# Fitting an antibody to a Campylobacter phage tail assembly protein

A lysine sits among the greasy side chains of a helix near the end of our target, a phage tail assembly protein from Campylobacter. The binder, an antibody Fv, covers this patch and also reaches the target's N-terminus. All structures and binding outcomes here come from computation, with nothing measured.

Target sequence: MAKAKSNVVEENGNQYTVIALSDGREIKIRHPKGKDLRFAMNGSGGNDADIVFKLSSTLTCLSLDELDELQAKDCSLIIKEVAAFLA

Starting design: VH: QVQLVQSGAEVKKPGASVKVSCKGSGYKASYATIHWVRQAPGQRLEWIGEIFMLIADTYYNQKFKGRVTLTVDISASTAYMELSSLRSEDTAVYYCAREGTGVGEPGALDVWGQGTLVTVSS VL: DVVMTQSPLSLPVTPGEPASISCRSSQSLLDSNGKNYLNWYLQKPGQSPQLLIYGASNRASGVPDRFSGSGSGTDFTLKISRVEAEDVGVYYCMQDLDWPDTFGQGTKVEIK

Here is the predicted structure of the unmutated complex.
């Protein structure tokens, strides 16, 4: 019915996209810098999904294991928001 | 430069299925979300569904649930829409469109394919 | 589903004159962050739709500044300050706040 909503907030000179997960938890996604992309690409072999999952882990401060344990639609929401920075 | 190119027109009989392709170029297709929209003759545009290409995450208009399947082939930068159990009222031009990526403002459809006419007649 | 209603449905104009198109939604398109989820598209004769305005008032890339969008909540307006021959076609508003995305009926703009 309703689409997930997001907003942008600023804290201490950094911008974040804030999204709500299905369980009501709010996740902050830090807007990436070049160094974040470089770290995400390192060791990923050009695999787009690996790059986006690694970047998502960095920008949310959730481990890859924590991302893996989210409900699929919640993980997808995070991944889509992060991929948009790269599109 | 940024382009969506769709497969050619189709003529189908009622009860058949159709699969329309949408190939993207000039941008990183795997990170994009592709929408499908149709326009029957003389009618308004009607949203069918969307797919986030990277992981094939889909949302469908409930009016088409059970008849529409959206899929992707990432290696070909191509999205597909398959519509089954065709009826004469499914005669329409079918468009694919890319979701724009403005910071904090997703949703607007900033690039459209050329459209694919699907005609369903007995 | 959110119902989108446009007026007028037909709008003959003289080149050089202004044009105004109204779009009303059956529910507010304004979210808690102050964003309006309303877009405008132009479908020129024989062509695919093209994005003109997103977020109620933001011009898409390459769209001339004679096009402007305004409004909030349930009432929105697209204005063309001076209509040109290449502006003919059908104009659609669309909401993208809730699934499914829904479009207005279209407003056909033509030169009289």
């Amino acid at each position: 019915m309703a689409k997930a909503k997001s907003n942008v907030v600023e804290e201490n000179g950094n911008q974040y996209t804030v999204i709500a997960l299905s369980d009501g938890r709010e996740i902050k996604i830090r807007h990436p810098k070049g160094k974040d992309l470089r770290f995400a690409m390192n060791g990923s072999g050009g695999n787009d999904a690996d790059i986006v999952f690694k970047l998502s882990s960095t920008l949310t401060c959730l481990s890859l294991d924590e991302l893996d344990e989210l409900q699929a639609k919640d993980c997808s929401l995070i991944i889509k928001e992060v991929a948009a920075f790269l599109a | 430069q940024v382009q969506l190119v769709q497969s050619g027109a189709e003529v189908k009989k009622p009860g058949a299925s159709v699969k329309v392709s949408c190939k993207g170029s000039g941008y990183k297709a795997s990170y994009a979300t592709i929408h499908w929209v149709r326009q029957a003759p003389g009618q308004r545009l009607e949203w069918i569904g969307e797919i986030f290409m990277l992981i094939a995450d889909t949302y469908y208009n409930q009016k088409f649930k059970g008849r529409v399947t959206l899929t992707v082939d990432i290696s070909a930068s191509t999205a597909y829409m398959e519509l089954s159990s065709l009826r004469s009222e499914d005669t329409a031009v079918y468009y694919c469109a890319r979701e724009g990526t403005g910071v904090g403002e997703p949703g607007a459809l900033d690039v459209w394919g050329q459209g694919t006419l699907v005609t369903v007649s007995s | 589903d959110v119902v989108m209603t446009q007026s007028p449905l037909s709008l003959p104009v003289t080149p050089g004159e202004p044009a105004s198109i109204s779009c009303r939604s059956s529910q507010s398109l304004l979210d808690s962050n102050g964003k309006n989820y309303l877009n405008w598209y132009l479908q020129k004769p024989g062509q695919s739709p093209q994005l003109l305005i997103y977020g109620a008032s933001n011009r898409a890339s390459g769209v001339p500044d004679r096009f402007s969008g305004s409004g909030s909540g349930t009432d929105f307006t697209l204005k063309i300050s001076r209509v040109e021959a290449e502006d003919v076609g059908v104009y659609y508003c669309m909401q993208d706040l809730d699934w499914p995305d829904t479009f207005g009926q279209g407003t056909k703009v033509e030169i009289k």

H: and L: mark the binder's heavy and light chains, each numbered sequentially, and unprefixed residues belong to the target. The lysine is K80, which starts out salt-bridged to H:E50 and H:E99. Each variant is made from, and compared with, the best design so far, called the working design.

## The helical face and the N-terminus

Introducing F to D at position H:52, D to V at L:98 and W to Q at L:99 sharply lowers predicted affinity. Originally, H:F52 lies against I79, K80 and A83, while the light-chain pair meets the N-terminus. The variant cannot be placed reliably, so its contacts offer no explanation.

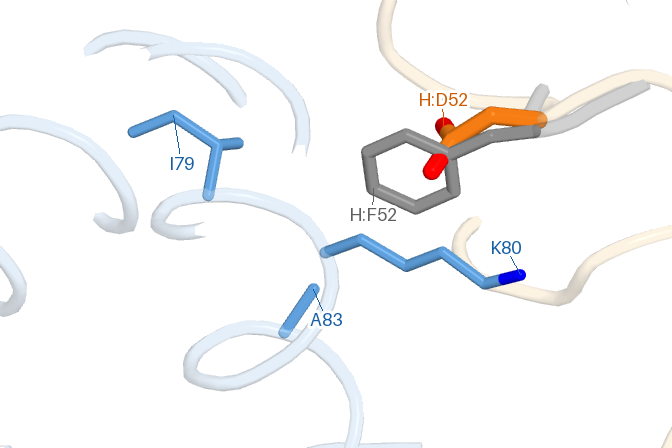
F to D at H:52, overlaid on the earlier pose beside I79, K80 and A83, with the old side chain gray, the new orange and the target blue. Each close-up shows one of several predicted models, with close polar atoms joined by dashes; some don't hold up in repeat predictions, and the text doesn't count them.

With T to Q at position H:33 and W to A at L:99, the binder is predicted to hold the target far less firmly. Glutamine still touches K80, but the glutamate bridges to that lysine give way to one from H:D57. Alanine loses tryptophan's contact with A2 and K3 and its backbone hydrogen bond to M1. Either replacement could be responsible.

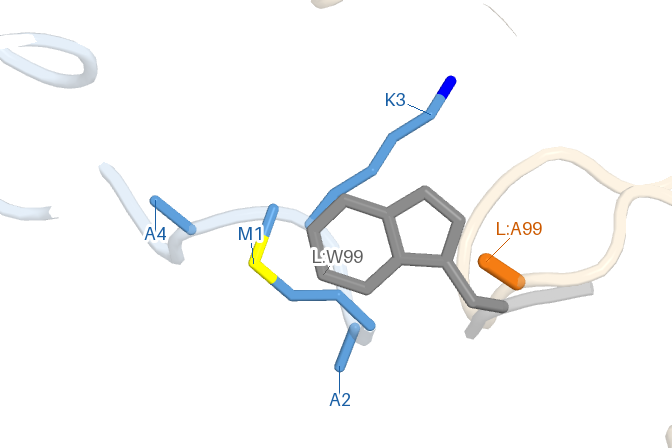
W to A at L:99, with M1, A2, K3 and A4.

The set S to Y at position H:30, F to V at H:52 and L to F at H:54 greatly underperforms the working design in predicted binding. The original serine hydrogen-bonds to D48, and the leucine rests against D48, A49 and V52. No trustworthy structure emerges, so crowding there and a gap at H:52 are only guesses.

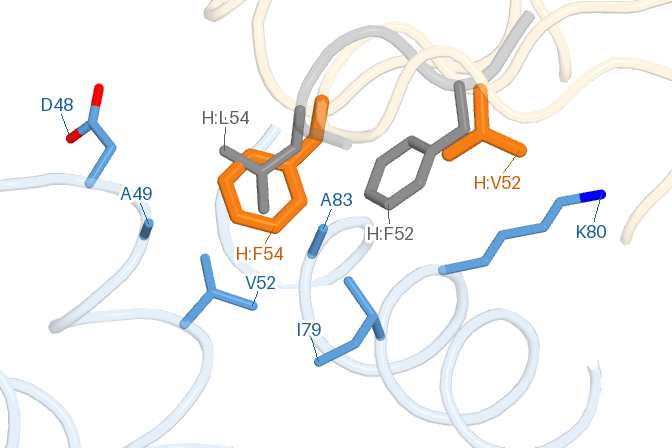
L to F at H:54 and F to V at H:52, with D48, A49, V52, I79, K80 and A83.

## Around the third heavy-chain loop

The binder bearing G to K at position H:102 is expected to engage the target more tightly, and becomes the working design. Neither residue makes lasting contact with the target, so the contacts leave this gain unexplained.

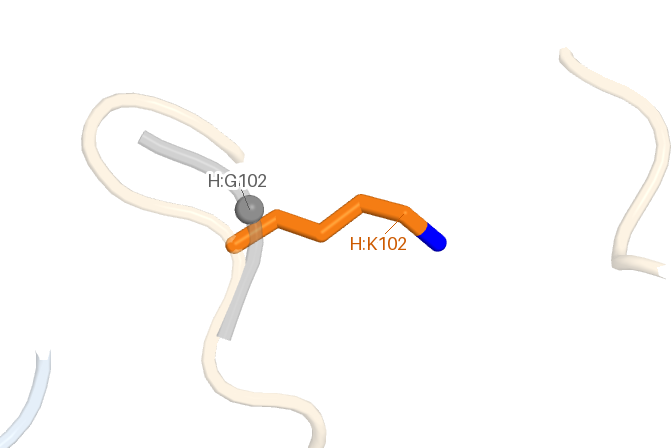
G to K at H:102, with no target residue near enough to draw.

Replacing I with V at position H:55 and V with I at H:103 improves modelled engagement, and both carry forward. The smaller H:55 trades its contact with S76 for a light brush against S76 and F53. The larger H:103 stays against A84 and F85 and may fill that nonpolar patch better, though its effect is not isolated.

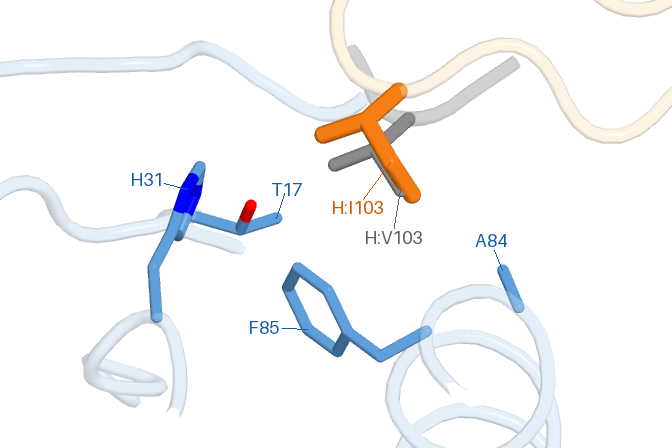
V to I at H:103, with the target's T17, H31, A84 and F85.

## Aromatic rings and charged partners

The predicted outcome for W to K at position L:99 is a loss. Lysine reaches M1 and A2 but gives up K3 and the backbone hydrogen bond to M1, and neighbors L:L97 and L:D98 also lose contacts. A flexible, positive side chain probably suits this lysine-rich segment less than a ring does.

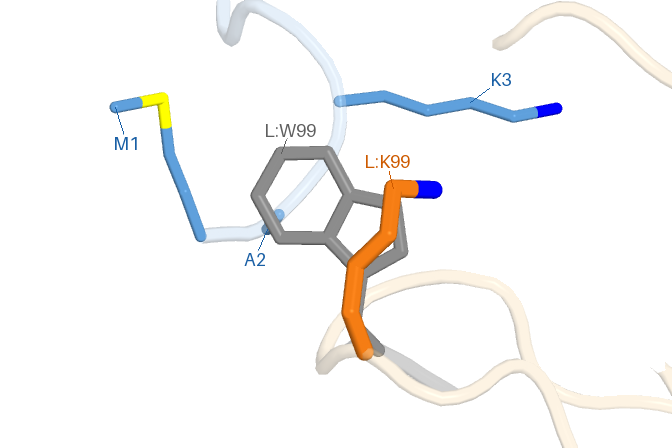
W to K at L:99, with M1, A2 and K3.

Introducing Y to I at position H:31 and V to H at H:55 greatly decreases computed affinity. Isoleucine keeps A83, L86 and A87 but loses tyrosine's reach to V52 and D48, including the hydrogen bond. Histidine settles against S76, while H:F52 slips off A83. Losing tyrosine's span is a plausible cause, although histidine may contribute.

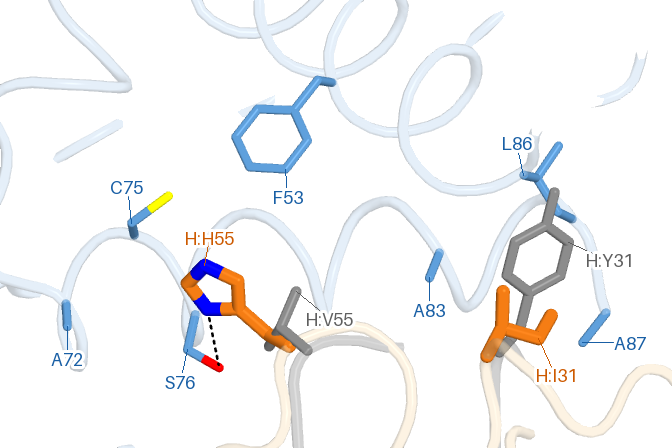
Y to I at H:31 and V to H at H:55, with F53, S76, A83, L86 and A87.

With T to V at position H:58, I back to V at H:103 and D to K at L:101, the modelled grip is much weaker. Both valines preserve their positions' contacts. At L:101, however, a salt bridge to K3 becomes a meeting of positive charges. That repulsion probably contributes, even though K3 finds a new partner in L:D96.

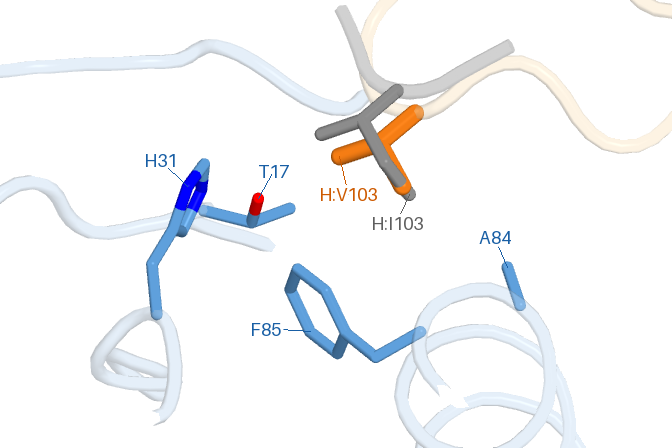
I to V at H:103, with the target's T17, H31, A84 and F85.

The binder bearing W to Y at position L:99 is predicted to engage about as tightly as the working design, which stays unchanged. Tyrosine lets go of A2 but retains M1, K3 and the backbone hydrogen bond. Set beside the lysine result, this suggests that an aromatic ring matters here and a smaller one suffices.

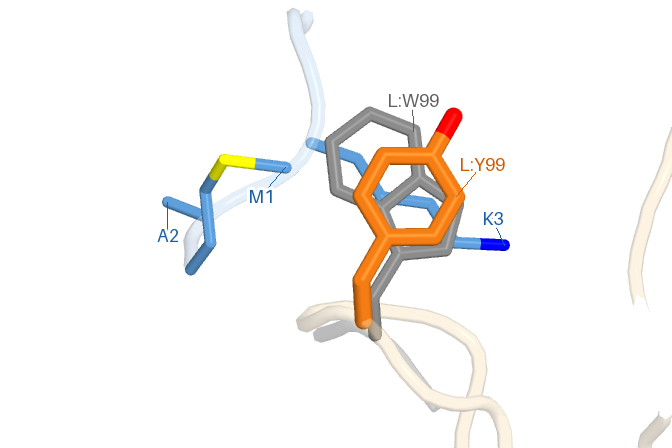
W to Y at L:99, with M1, A2 and K3.

## The second heavy-chain loop

Combining L to E at position H:54, D to A at H:57 and Y to F at L:37 strongly reduces predicted engagement. Glutamate gains a hydrogen bond to the A49 backbone but brings negative charge into the neighborhood of D48. Alanine forfeits the K73 salt bridge and S76 hydrogen bond, and phenylalanine loses steady contact with K5. Any of these could be costly.

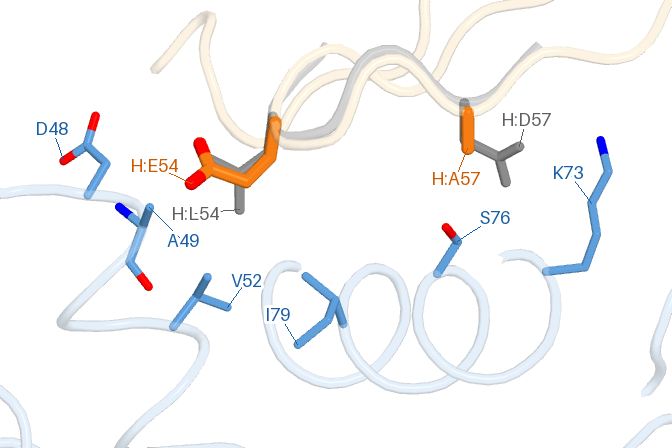
L to E at H:54 and D to A at H:57, with D48, A49, V52, K73 and S76.

For F to N at position H:52, the computed outcome is a large loss. Asparagine touches K80 but neither I79 nor A83. The salt bridges shift too, as H:E50 releases K80 and H:D57 turns to it from K73. The ring appears both to cover nonpolar surface and to keep nearby charges in place.

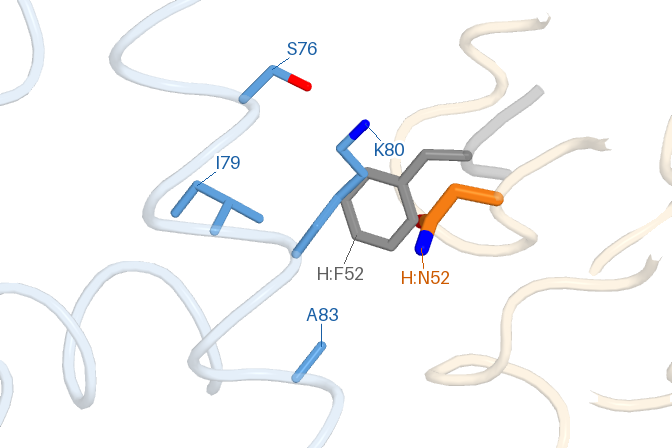
F to N at H:52, with S76, I79, K80 and A83.

Introducing S to D at position H:30, L to V at H:54 and T to N at H:58 lowers expected affinity. Aspartate puts a like charge beside D48 where serine offered a hydrogen bond, and valine falls short of V52. Both look likelier causes than asparagine, which keeps the backbone hydrogen bond to K73.

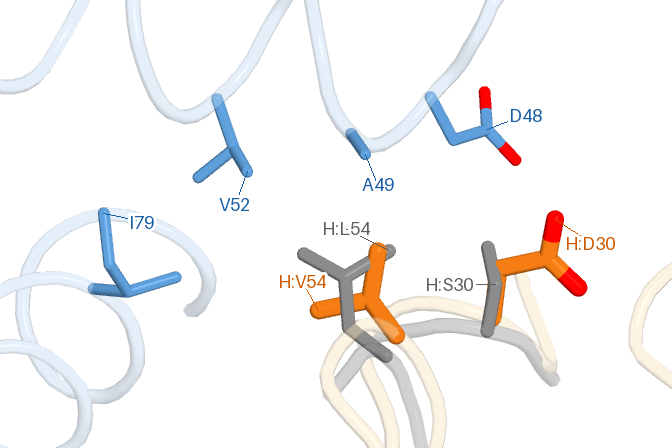
L to V at H:54 and S to D at H:30, with D48, A49, V52 and I79.

## The light chain along the N-terminus

With D to H at position L:31, N to H at L:33 and W to Y at L:99, the binder is predicted to hold more firmly, and all three join the working design. The histidines keep contact with K5 and N7 respectively, though L:33 loses a hydrogen bond to the S6 backbone. L:D96 takes over the backbone bond to K5 from L:L97. Tyrosine behaves as it did alone, when it changed little, so the histidines or the combination probably help, for reasons the contacts leave unclear.

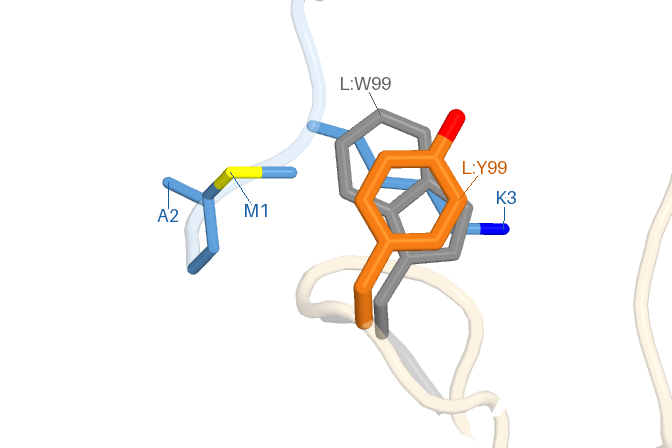
W to Y at L:99, beside M1, A2 and K3.

## The surface around A83

The binder bearing Y to R at position H:31 and D to I at L:96 is modelled to engage far less tightly. Arginine forms a salt bridge with D48 and a hydrogen bond to the L86 backbone, but abandons V52, A83 and A87, while H:K28 loses its own bridge to D48. The backbone bond to K5 passes from L:96 back to L:L97. New polar contacts may not repay the lost packing, though isoleucine could share the blame.

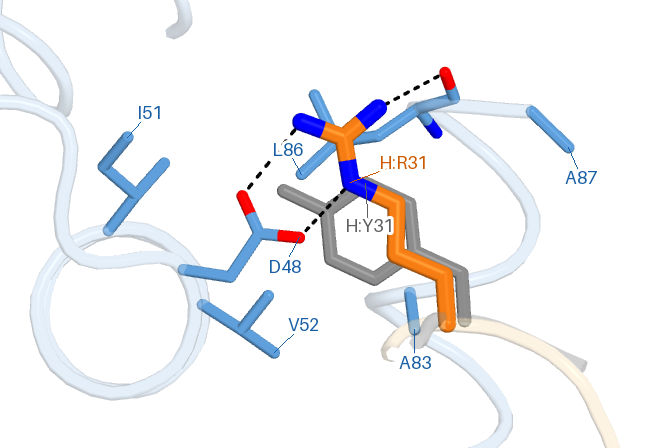
Y to R at H:31, with D48, I51, V52, A83, L86 and A87.

Together, F to K at position H:52, Y to E at H:59 and D to L at L:101 greatly reduce computed engagement. Lysine loses I79 and A83, and leucine cannot form the K3 salt bridge. Glutamate gains a bridge to K73 but leaves M1, and the new pairing is apparently not enough to compensate.

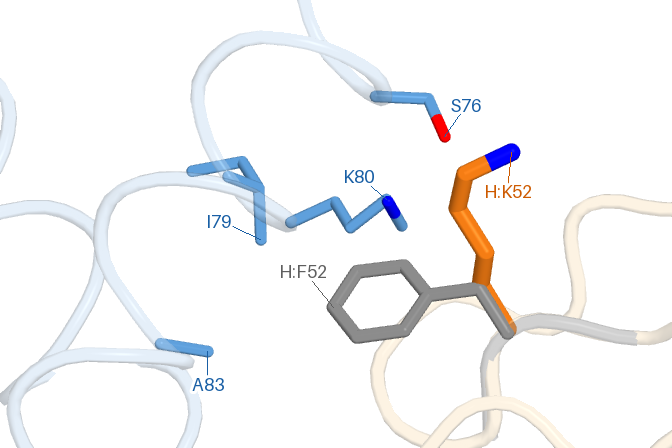
F to K at H:52, with S76, I79, K80 and A83.

The predicted outcome for F to P at position H:52 is a heavy loss. Like asparagine and lysine, proline retains K80 without I79 or A83, and H:T58 and H:Y59 also lose hold of K73. This again points to a need for a broad nonpolar side chain.

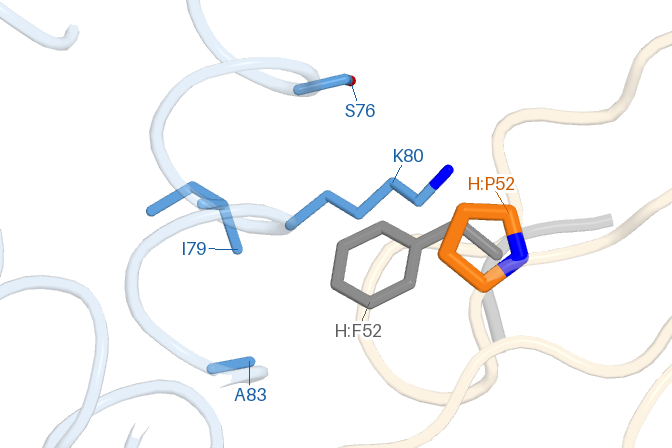
F to P at H:52, with S76, I79, K80 and A83.

## What the target wants

The best design carries G to K at H:102, I to V at H:55, V to I at H:103, D to H at L:31, N to H at L:33 and W to Y at L:99. Its predicted binding is far better than the starting design's, and its interface is modelled with confidence.

Final design: VH: QVQLVQSGAEVKKPGASVKVSCKGSGYKASYATIHWVRQAPGQRLEWIGEIFMLVADTYYNQKFKGRVTLTVDISASTAYMELSSLRSEDTAVYYCAREGTKIGEPGALDVWGQGTLVTVSS VL: DVVMTQSPLSLPVTPGEPASISCRSSQSLLHSHGKNYLNWYLQKPGQSPQLLIYGASNRASGVPDRFSGSGSGTDFTLKISRVEAEDVGVYYCMQDLDYPDTFGQGTKVEIK

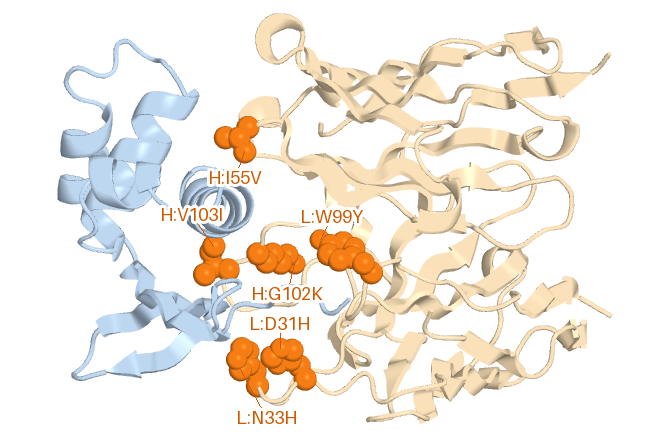
The whole final complex, with the target pale blue, the binder pale orange and side chains that differ from the start as orange spheres.

The predictions favor aromatic anchors. The clearest case is phenylalanine at H:52, against I79, K80 and A83. Either tryptophan or tyrosine serves at L:99 along the N-terminus. Tyrosine at H:31 also seems preferred, reaching both D48 and the nonpolar surface around A83, though it is only replaced in combination.

Around those rings, the favored designs match the target's charges: H:E50 and H:E99 meet K80, H:D57 meets K73, L:D101 meets K3, and H:K28 meets D48. They also keep leucine at H:54 against V52 and isoleucine at H:103 against A84 and F85. Support for these features is less direct, coming from retained contacts and combined replacements.

The predictions argue against swapping the rings for small or charged side chains, placing acids beside D48, or bringing lysine close to K3.